Biochemist: What surface does this minibinder cover on its target, a nuclear transport factor 2 family protein?

The target sequence is: MTDDVSEIVDDLHERAAALSEDDAALGELFTPNFMRRHTEAATFRGFLDDSEWEVATRSDFAAIDEAAFDEYVAARTSFADWEAMLGQASEEWMARQLVE

The starting binder is: SLSKKEMRLLIVELLMVIFPELLKLLAEGNVDKVADFLIEKAVENFGVDEKDIPKEFLKEVAKELIKIYRKIQKEKEKEKNQ

Folding the sequences together gives this model.
Amino acid sequence: MTDDVSEIVDDLHERAAALSEDDAALGELFTPNFMRRHTEAATFRGFLDDSEWEVATRSDFAAIDEAAFDEYVAARTSFADWEAMLGQASEEWMARQLVE
Amino acid sequence: SLSKKEMRLLIVELLMVIFPELLKLLAEGNVDKVADFLIEKAVENFGVDEKDIPKEFLKEVAKELIKIYRKIQKEKEKEKNQ
């Protein structure tokens, strides 16, 4: 009973996260302009596809070793790690929302 | 449980959804209020269990968001005065 409910919640969470990856939201965060300025890839999906990992879902992304992904980011972008990459993209997104 | 990199991404995606409501709290600069709001909205929007969200992690995120907000506002004032 409770195990079944927990699995359903986890499944919905994963589906929501996967939908977000397919949603325009990731494209608004990691814009083509952002990707060109900081990486050799045209899109965030392309950035992941160039890696050694097969990332089709959010669960696949989560399964990547944290340190290994940080090293990939450092090797293929102008950022030191994932946190820095995500932070800069988030800052630029917020700035776009706050323009009057 | 979620990895750190995935959790940070989920928080940013949530930020994008709730941004209009978050603005007042960012302007107030209260770390605890921002963190509490993020938890509330994560539960509402993604169905995550509140006990699976480490509040100390969200406090760090809240500090970062407030710093970013202040930086953007400072840059807007600089452009306005030029």
């Amino acid at each position: 009973m409770t195990d079944d409910v927990s699995e359903i919640v986890d499944d919905l969470h994963e589906r929501a996260a996967a939908l977000s990856e397919d949603d325009a939201a990731l494209g608004e965060l990691f814009t083509p302009n952002f990707m060109r300025r900081h990486t050799e890839a045209a899109t965030f999906r392309g950035f992941l596809d160039d890696s050694e990992w097969e990332v089709a879902t959010r669960s696949d992304f989560a399964a990547i070793d944290e340190a290994a992904f940080d090293e990939y980011v450092a090797a293929r972008t102008s950022f030191a790690d994932w946190e820095a990459m995500l932070g800069q993209a988030s800052e630029e997104w917020m700035a776009r929302q706050l323009v009057e | 449980s979620l990895s750190k990199k995935e959790m940070r991404l989920l928080i940013v995606e949530l930020l994008m959804v709730i941004f209009p409501e978050l603005l007042k709290l960012l302007a107030e600069g209260n770390v605890d209020k921002v963190a509490d709001f993020l938890i509330e909205k994560a539960v509402e929007n993604f169905g995550v269990d509140e006990k699976d969200i480490p509040k100390e992690f969200l406090k760090e995120v809240a500090k970062e968001l407030i710093k970013i907000y202040r930086k953007i506002q400072k840059e807007k004032e600089k452009e306005k005065n030029q």

Structural biologist: A mostly helical surface, mixing hydrophobic and charged side chains, which meets the binder's first and third helices. The structures are computed, so every effect on binding is a prediction rather than a measurement.

Biochemist: Taking the starting binder as the parent, what do V12W and F19S do together?

Structural biologist: In the binder's first helix, Val12 touches target Leu29, Leu86 and Ser90, and Phe19 lies against target Trp93, Met94, Gln97 and Leu98. The mutant severely underperforms in silico, with no reliable binding arrangement. Tryptophan may crowd one site while serine empties the other.

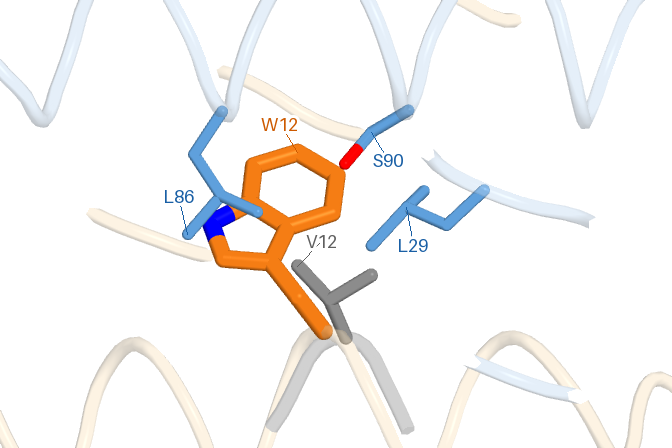
V12W overlaid on the parent's pose, with the old side chain gray, the new one orange, and target Leu29, Leu86 and Ser90 blue. These views use one predicted model apiece and draw its polar contacts as dashes; the text counts only contacts that most of the models share.

Biochemist: What about R8Y with V48Y?

Structural biologist: Binder Arg8, in the first helix, forms a salt bridge with target Glu83; loop residue Val48 has no steady partner. This pair also underperforms badly in silico. Tyr8 hydrogen-bonds to Glu83 and Tyr48 reaches target Ile8 and Asp11, but binder Ser3 loses target Ala62 and Glu66. The new contacts may not repay those losses and the missing salt bridge.

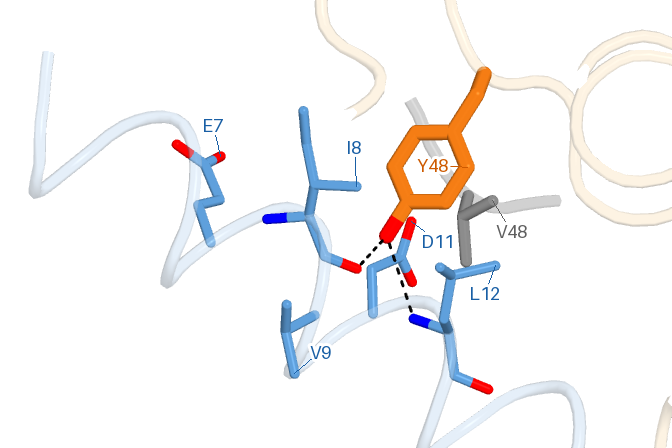
V48Y near target Ile8 and Asp11, with the parent overlaid on the mutant's pose.

Biochemist: And E6L with N45H?

Structural biologist: Binder Glu6, in the first helix, rests against target Arg58 and Ala62; Asn45, in the second, makes no lasting contact. The mutant outperforms the parent in silico, so both substitutions carry forward. Leu6 keeps those neighbors and adds target Phe61, while His45 stays unengaged. Hydrophobic packing by leucine is the likelier cause, though neither change is tested alone.

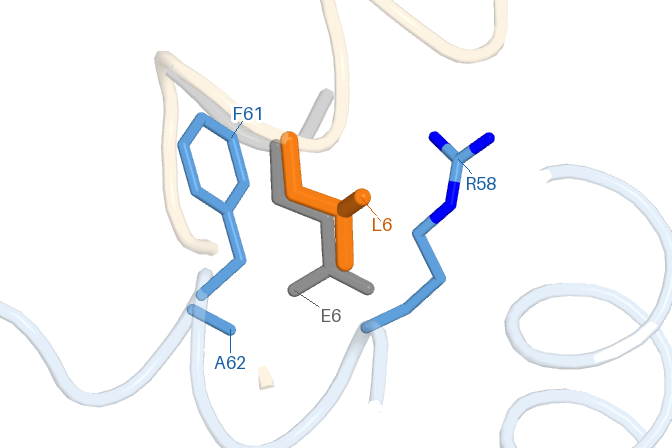
E6L beside target Arg58, Phe61 and Ala62.

Biochemist: How does F19E fare?

Structural biologist: It removes the binder's ring from the target patch around Trp93 and Leu98. In silico it underperforms by a wide margin, and no dependable pose emerges. Burying a charge on that largely nonpolar surface is probably costly.

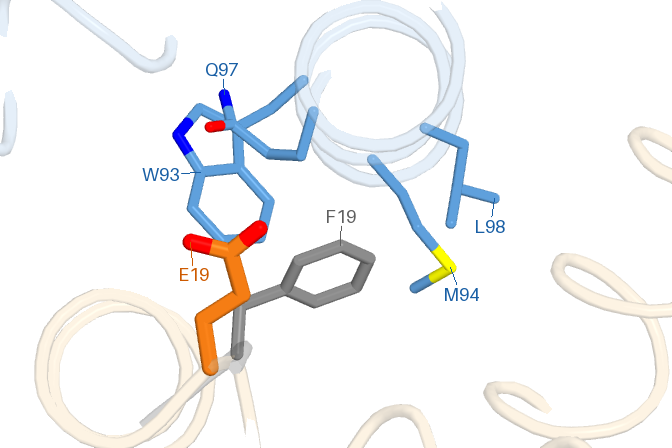
F19E with target Trp93, Met94, Gln97 and Leu98.

Biochemist: What does E64Q do?

Structural biologist: Glu64, in the binder's third helix, sits near the like charge of target Glu83. The mutant roughly matches the parent in silico and is not kept. Gln64 only grazes Glu83, and binder Val12 loses target Ser90. Any repulsion relieved seems to matter little.

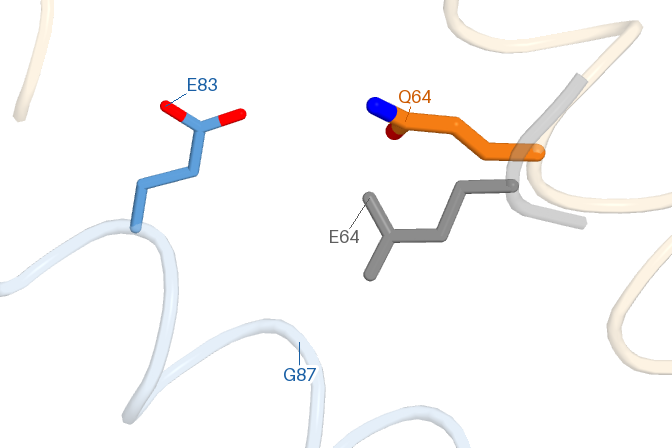
E64Q near target Glu83 and Gly87.

Biochemist: And V12I with F19L?

Structural biologist: Binder Val12 sits against target Leu29 and Leu86, and Phe19 on the Trp93 patch. The combination greatly underperforms in silico. Ile12 retains valine's partners, but Leu19 misses target Met94 and Leu98, and binder Leu15 also loses Met94. Leucine may cover too little surface, though isoleucine could contribute.

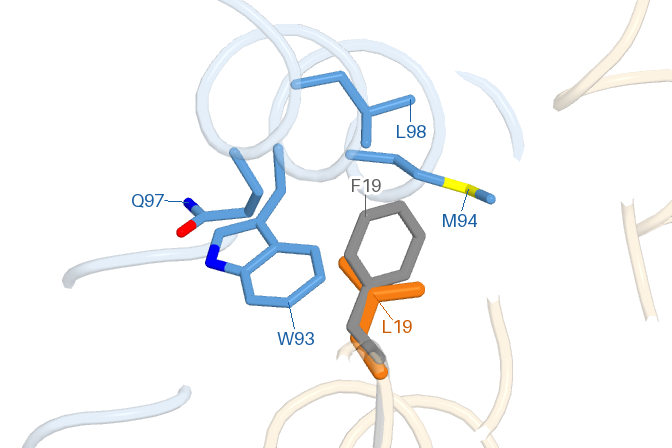
F19L with target Trp93, Met94, Gln97 and Leu98.

Biochemist: What happens with L23M?

Structural biologist: Leu23, further along the binder's first helix, touches target Leu98. Methionine underperforms it in silico. Since it touches the same residue, the contacts don't explain why.

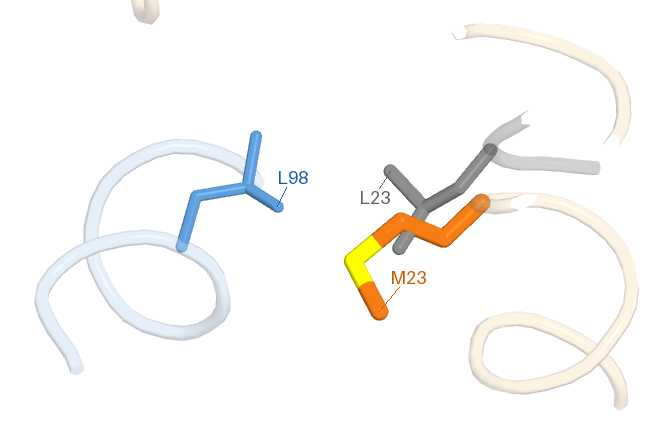
L23M beside target Leu98.

Biochemist: How about S3W with K5N?

Structural biologist: Ser3, in the binder's opening loop, touches target Ala62 and hydrogen-bonds to Glu66. Binder Lys5, in the first helix, lies against target Phe69 and Trp82, hydrogen-bonds to the backbone of Phe61, Ala62 and Ile64, and forms a salt bridge with Glu66. The mutant underperforms drastically in silico and cannot be placed with confidence. Short, neutral asparagine probably cannot sustain that network, although tryptophan may also interfere.

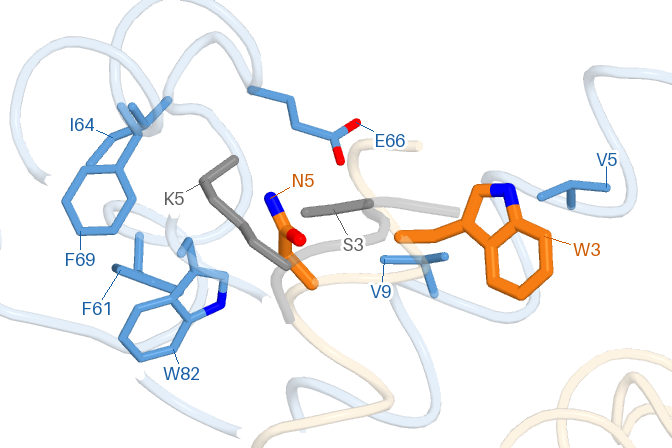
K5N and S3W near target Phe61, Ile64, Glu66, Phe69 and Trp82.

Biochemist: And E13R?

Structural biologist: Glu13, in the binder's first helix, forms a salt bridge with target Arg58. Reversing the charge underperforms in silico. Arg13 touches target Ala25 and pairs with Asp22, but remains near Arg58, whose repulsion may outweigh the gain.

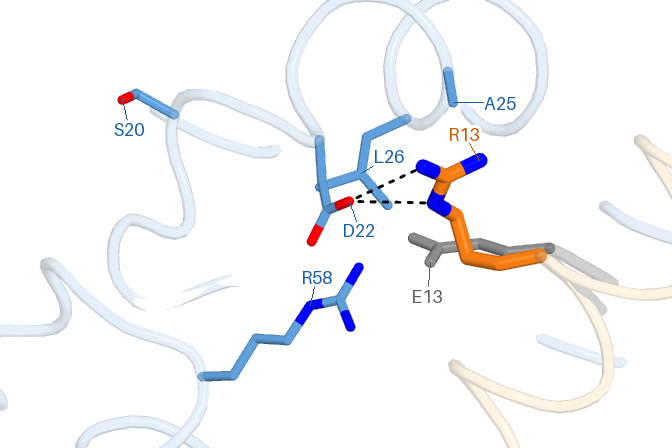
E13R among target Asp22, Ala25 and Arg58.

Biochemist: What does K5W do?

Structural biologist: It replaces the binder lysine that engages the target's backbone and Glu66. In silico, the mutant heavily underperforms. Trp5 still lies against target Phe61, Glu66, Phe69 and Trp82, but the hydrogen bonds and salt bridge disappear, suggesting that filling this site is not enough.

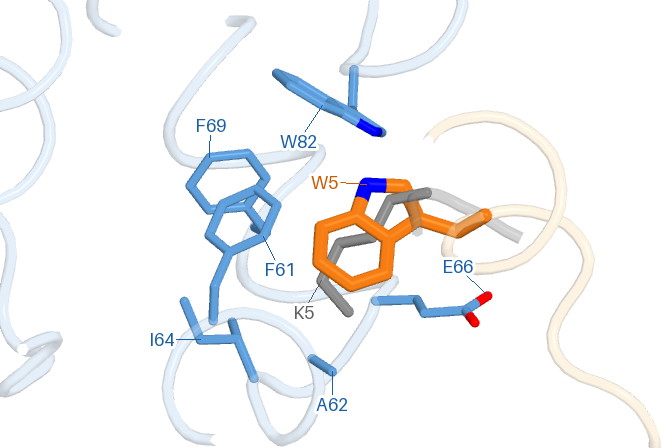
K5W among target Phe61, Glu66, Phe69 and Trp82.

Biochemist: What about E13I with I68M?

Structural biologist: Binder Glu13 pairs with target Arg58, while Ile68, in the binder's third helix, touches target Glu91 and Met94. This mutant outperforms in silico and becomes the parent. Ile13 rests on target Asp22 and Ala25, and Met68 adds target Ser90. Isoleucine may supply packing without arginine's repulsion, and methionine extra reach, but their contributions cannot be separated.

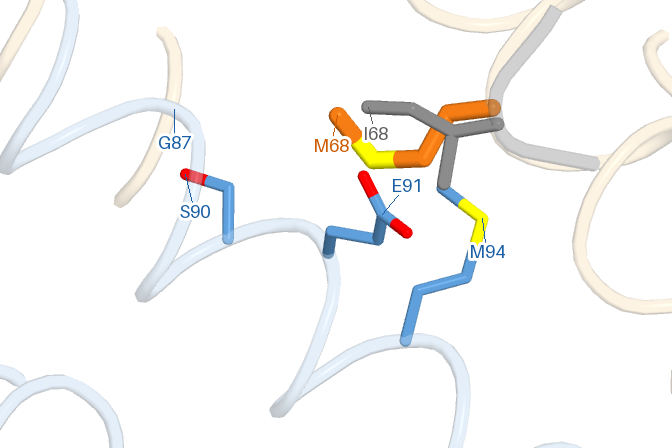
I68M beside target Ser90, Glu91 and Met94.

Biochemist: And S3W with L6Y?

Structural biologist: Binder Ser3 and Leu6 both touch target Ala62, and the leucine also meets target Arg58 and Phe61. The pair sharply underperforms in silico, leaving no trustworthy pose. Two large rings may be too much for this corner.

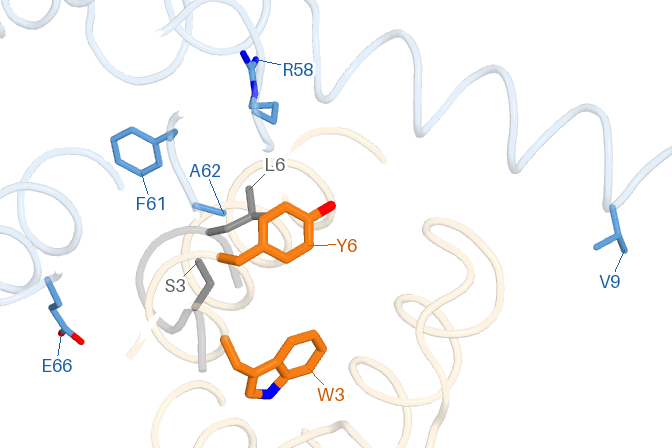
L6Y and S3W near target Arg58, Phe61, Ala62 and Glu66.

Biochemist: How does E60D fare?

Structural biologist: Glu60, in the binder's third helix, has no steady target partner. The mutant underperforms in silico. Asp60 has none either, and although binder Leu2 now touches target Ser6, the contacts offer no clear reason.

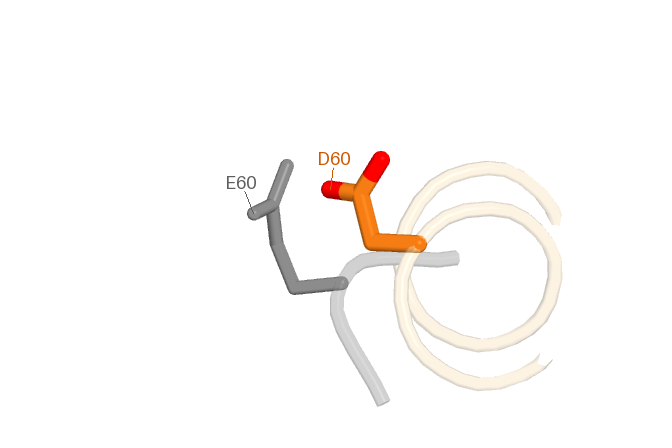
E60D, with no target residue close enough to draw.

Biochemist: And P20K?

Structural biologist: Pro20, in the binder's first helix, makes no persistent target contact. The mutant is about level with the parent in silico, so the parent stays. Lys20 is equally unengaged, which may explain the tolerance.

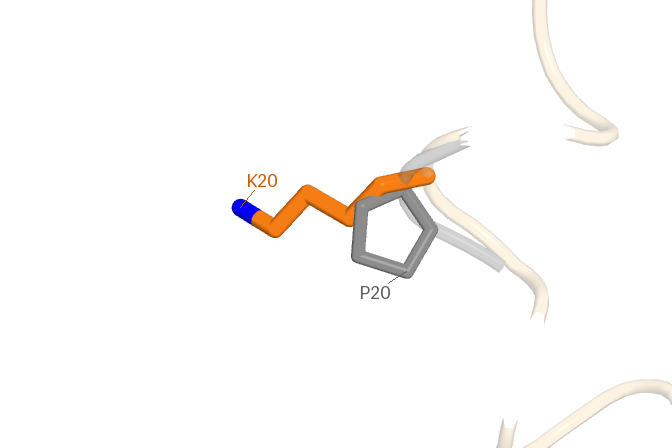
P20K, with no target residue near enough to show.

Biochemist: What happens with K5E?

Structural biologist: Binder Lys5 supplies backbone-directed hydrogen bonds and a positive partner for target Glu66. Glutamate underperforms it severely in silico. Glu5 still touches target Glu66 and Trp82, but loses the polar network and sits near the negative charges of Glu66 and Asp70. Repulsion probably compounds the loss.

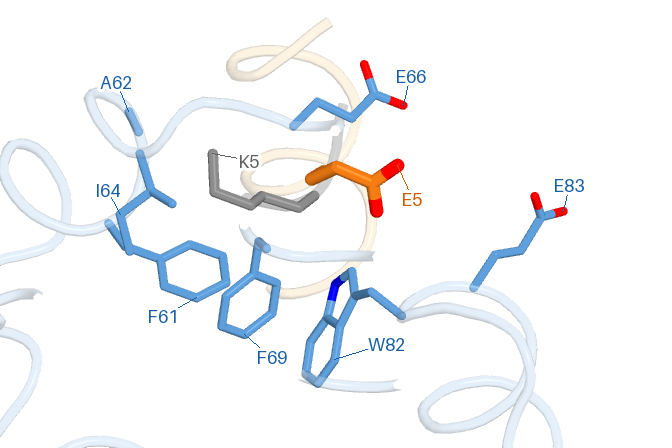
K5E among target Phe61, Glu66, Phe69 and Trp82.

Biochemist: What about D52R?

Structural biologist: Asp52, in a binder loop, lies near the similarly charged target Glu7 and Asp11. In silico the mutant underperforms by a large margin. Arg52 forms a salt bridge with Glu7 and touches target Ile8, favorable-looking contacts that leave the result unexplained.

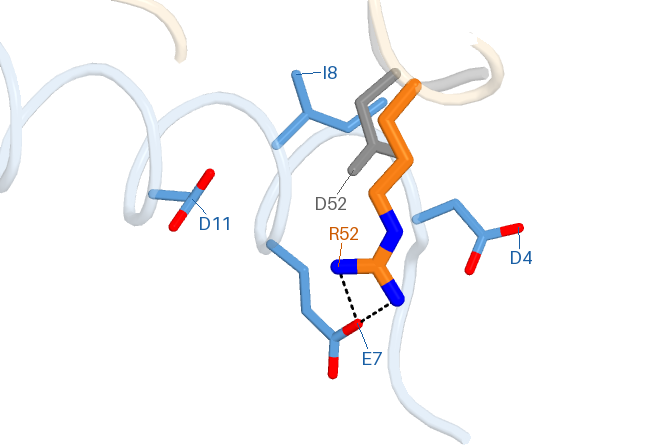
D52R near target Glu7, Ile8 and Asp11.

Biochemist: And L15W with M68L?

Structural biologist: Leu15, in the binder's first helix, just brushes target Trp93 and Met94; binder Met68 spans target Ser90, Glu91 and Met94. Together the substitutions greatly underperform in silico, and the binder's placement is uncertain. Tryptophan may be too bulky, leucine too short, or both.

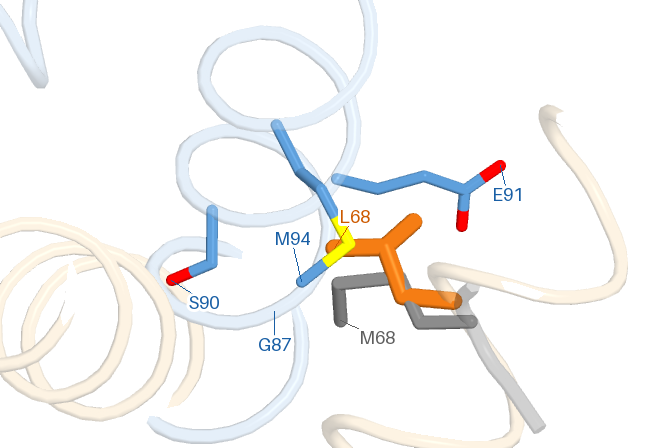
M68L overlaid on the parent's pose, near target Ser90, Glu91 and Met94.

Biochemist: What does L15M do?

Structural biologist: It replaces that same binder leucine at the fringe of target Trp93 and Met94. The mutant outperforms the parent in silico and is kept. Met15 settles against Trp93, plausibly because a longer, flexible side chain reaches the ring without crowding.

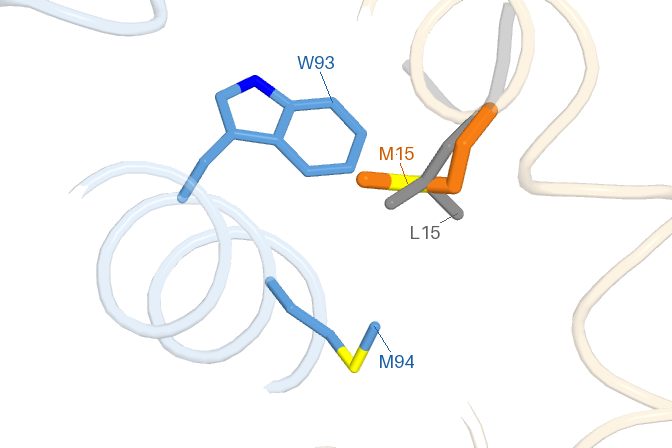
L15M beside target Trp93 and Met94.

Biochemist: Which design is best overall?

Structural biologist: The one carrying E6L, E13I, L15M, N45H and I68M. It far outperforms the starting binder in silico, with a confidently predicted interface.

Its sequence is: SLSKKLMRLLIVILMMVIFPELLKLLAEGNVDKVADFLIEKAVEHFGVDEKDIPKEFLKEVAKELIKMYRKIQKEKEKEKNQ

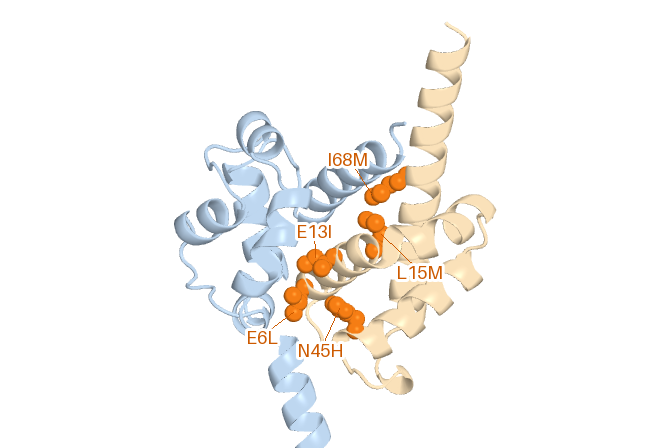
The final complex, with the target pale blue, the binder pale orange and the substituted side chains as orange spheres.

Biochemist: So what does this target want from a binder?

Structural biologist: The predictions favor two anchors: binder Lys5, bonding to the target's backbone and Glu66, and binder Phe19, spanning target Trp93, Met94, Gln97 and Leu98. Around them, they favor moderately sized hydrophobic binder residues: Leu6, Val12, Ile13, Met15 and Met68. Of these, only Met15 is supported by a lone substitution. Keeping binder Leu23, and perhaps Arg8 opposite target Glu83, is also favored.

They argue against negative charge at either anchor, arginine at binder position 13 near target Arg58, and probably bulky aromatics at binder positions 3, 6, 12 and 15, though those appear only in pairs. Adding a salt bridge or removing a like charge does not by itself assure better predicted binding.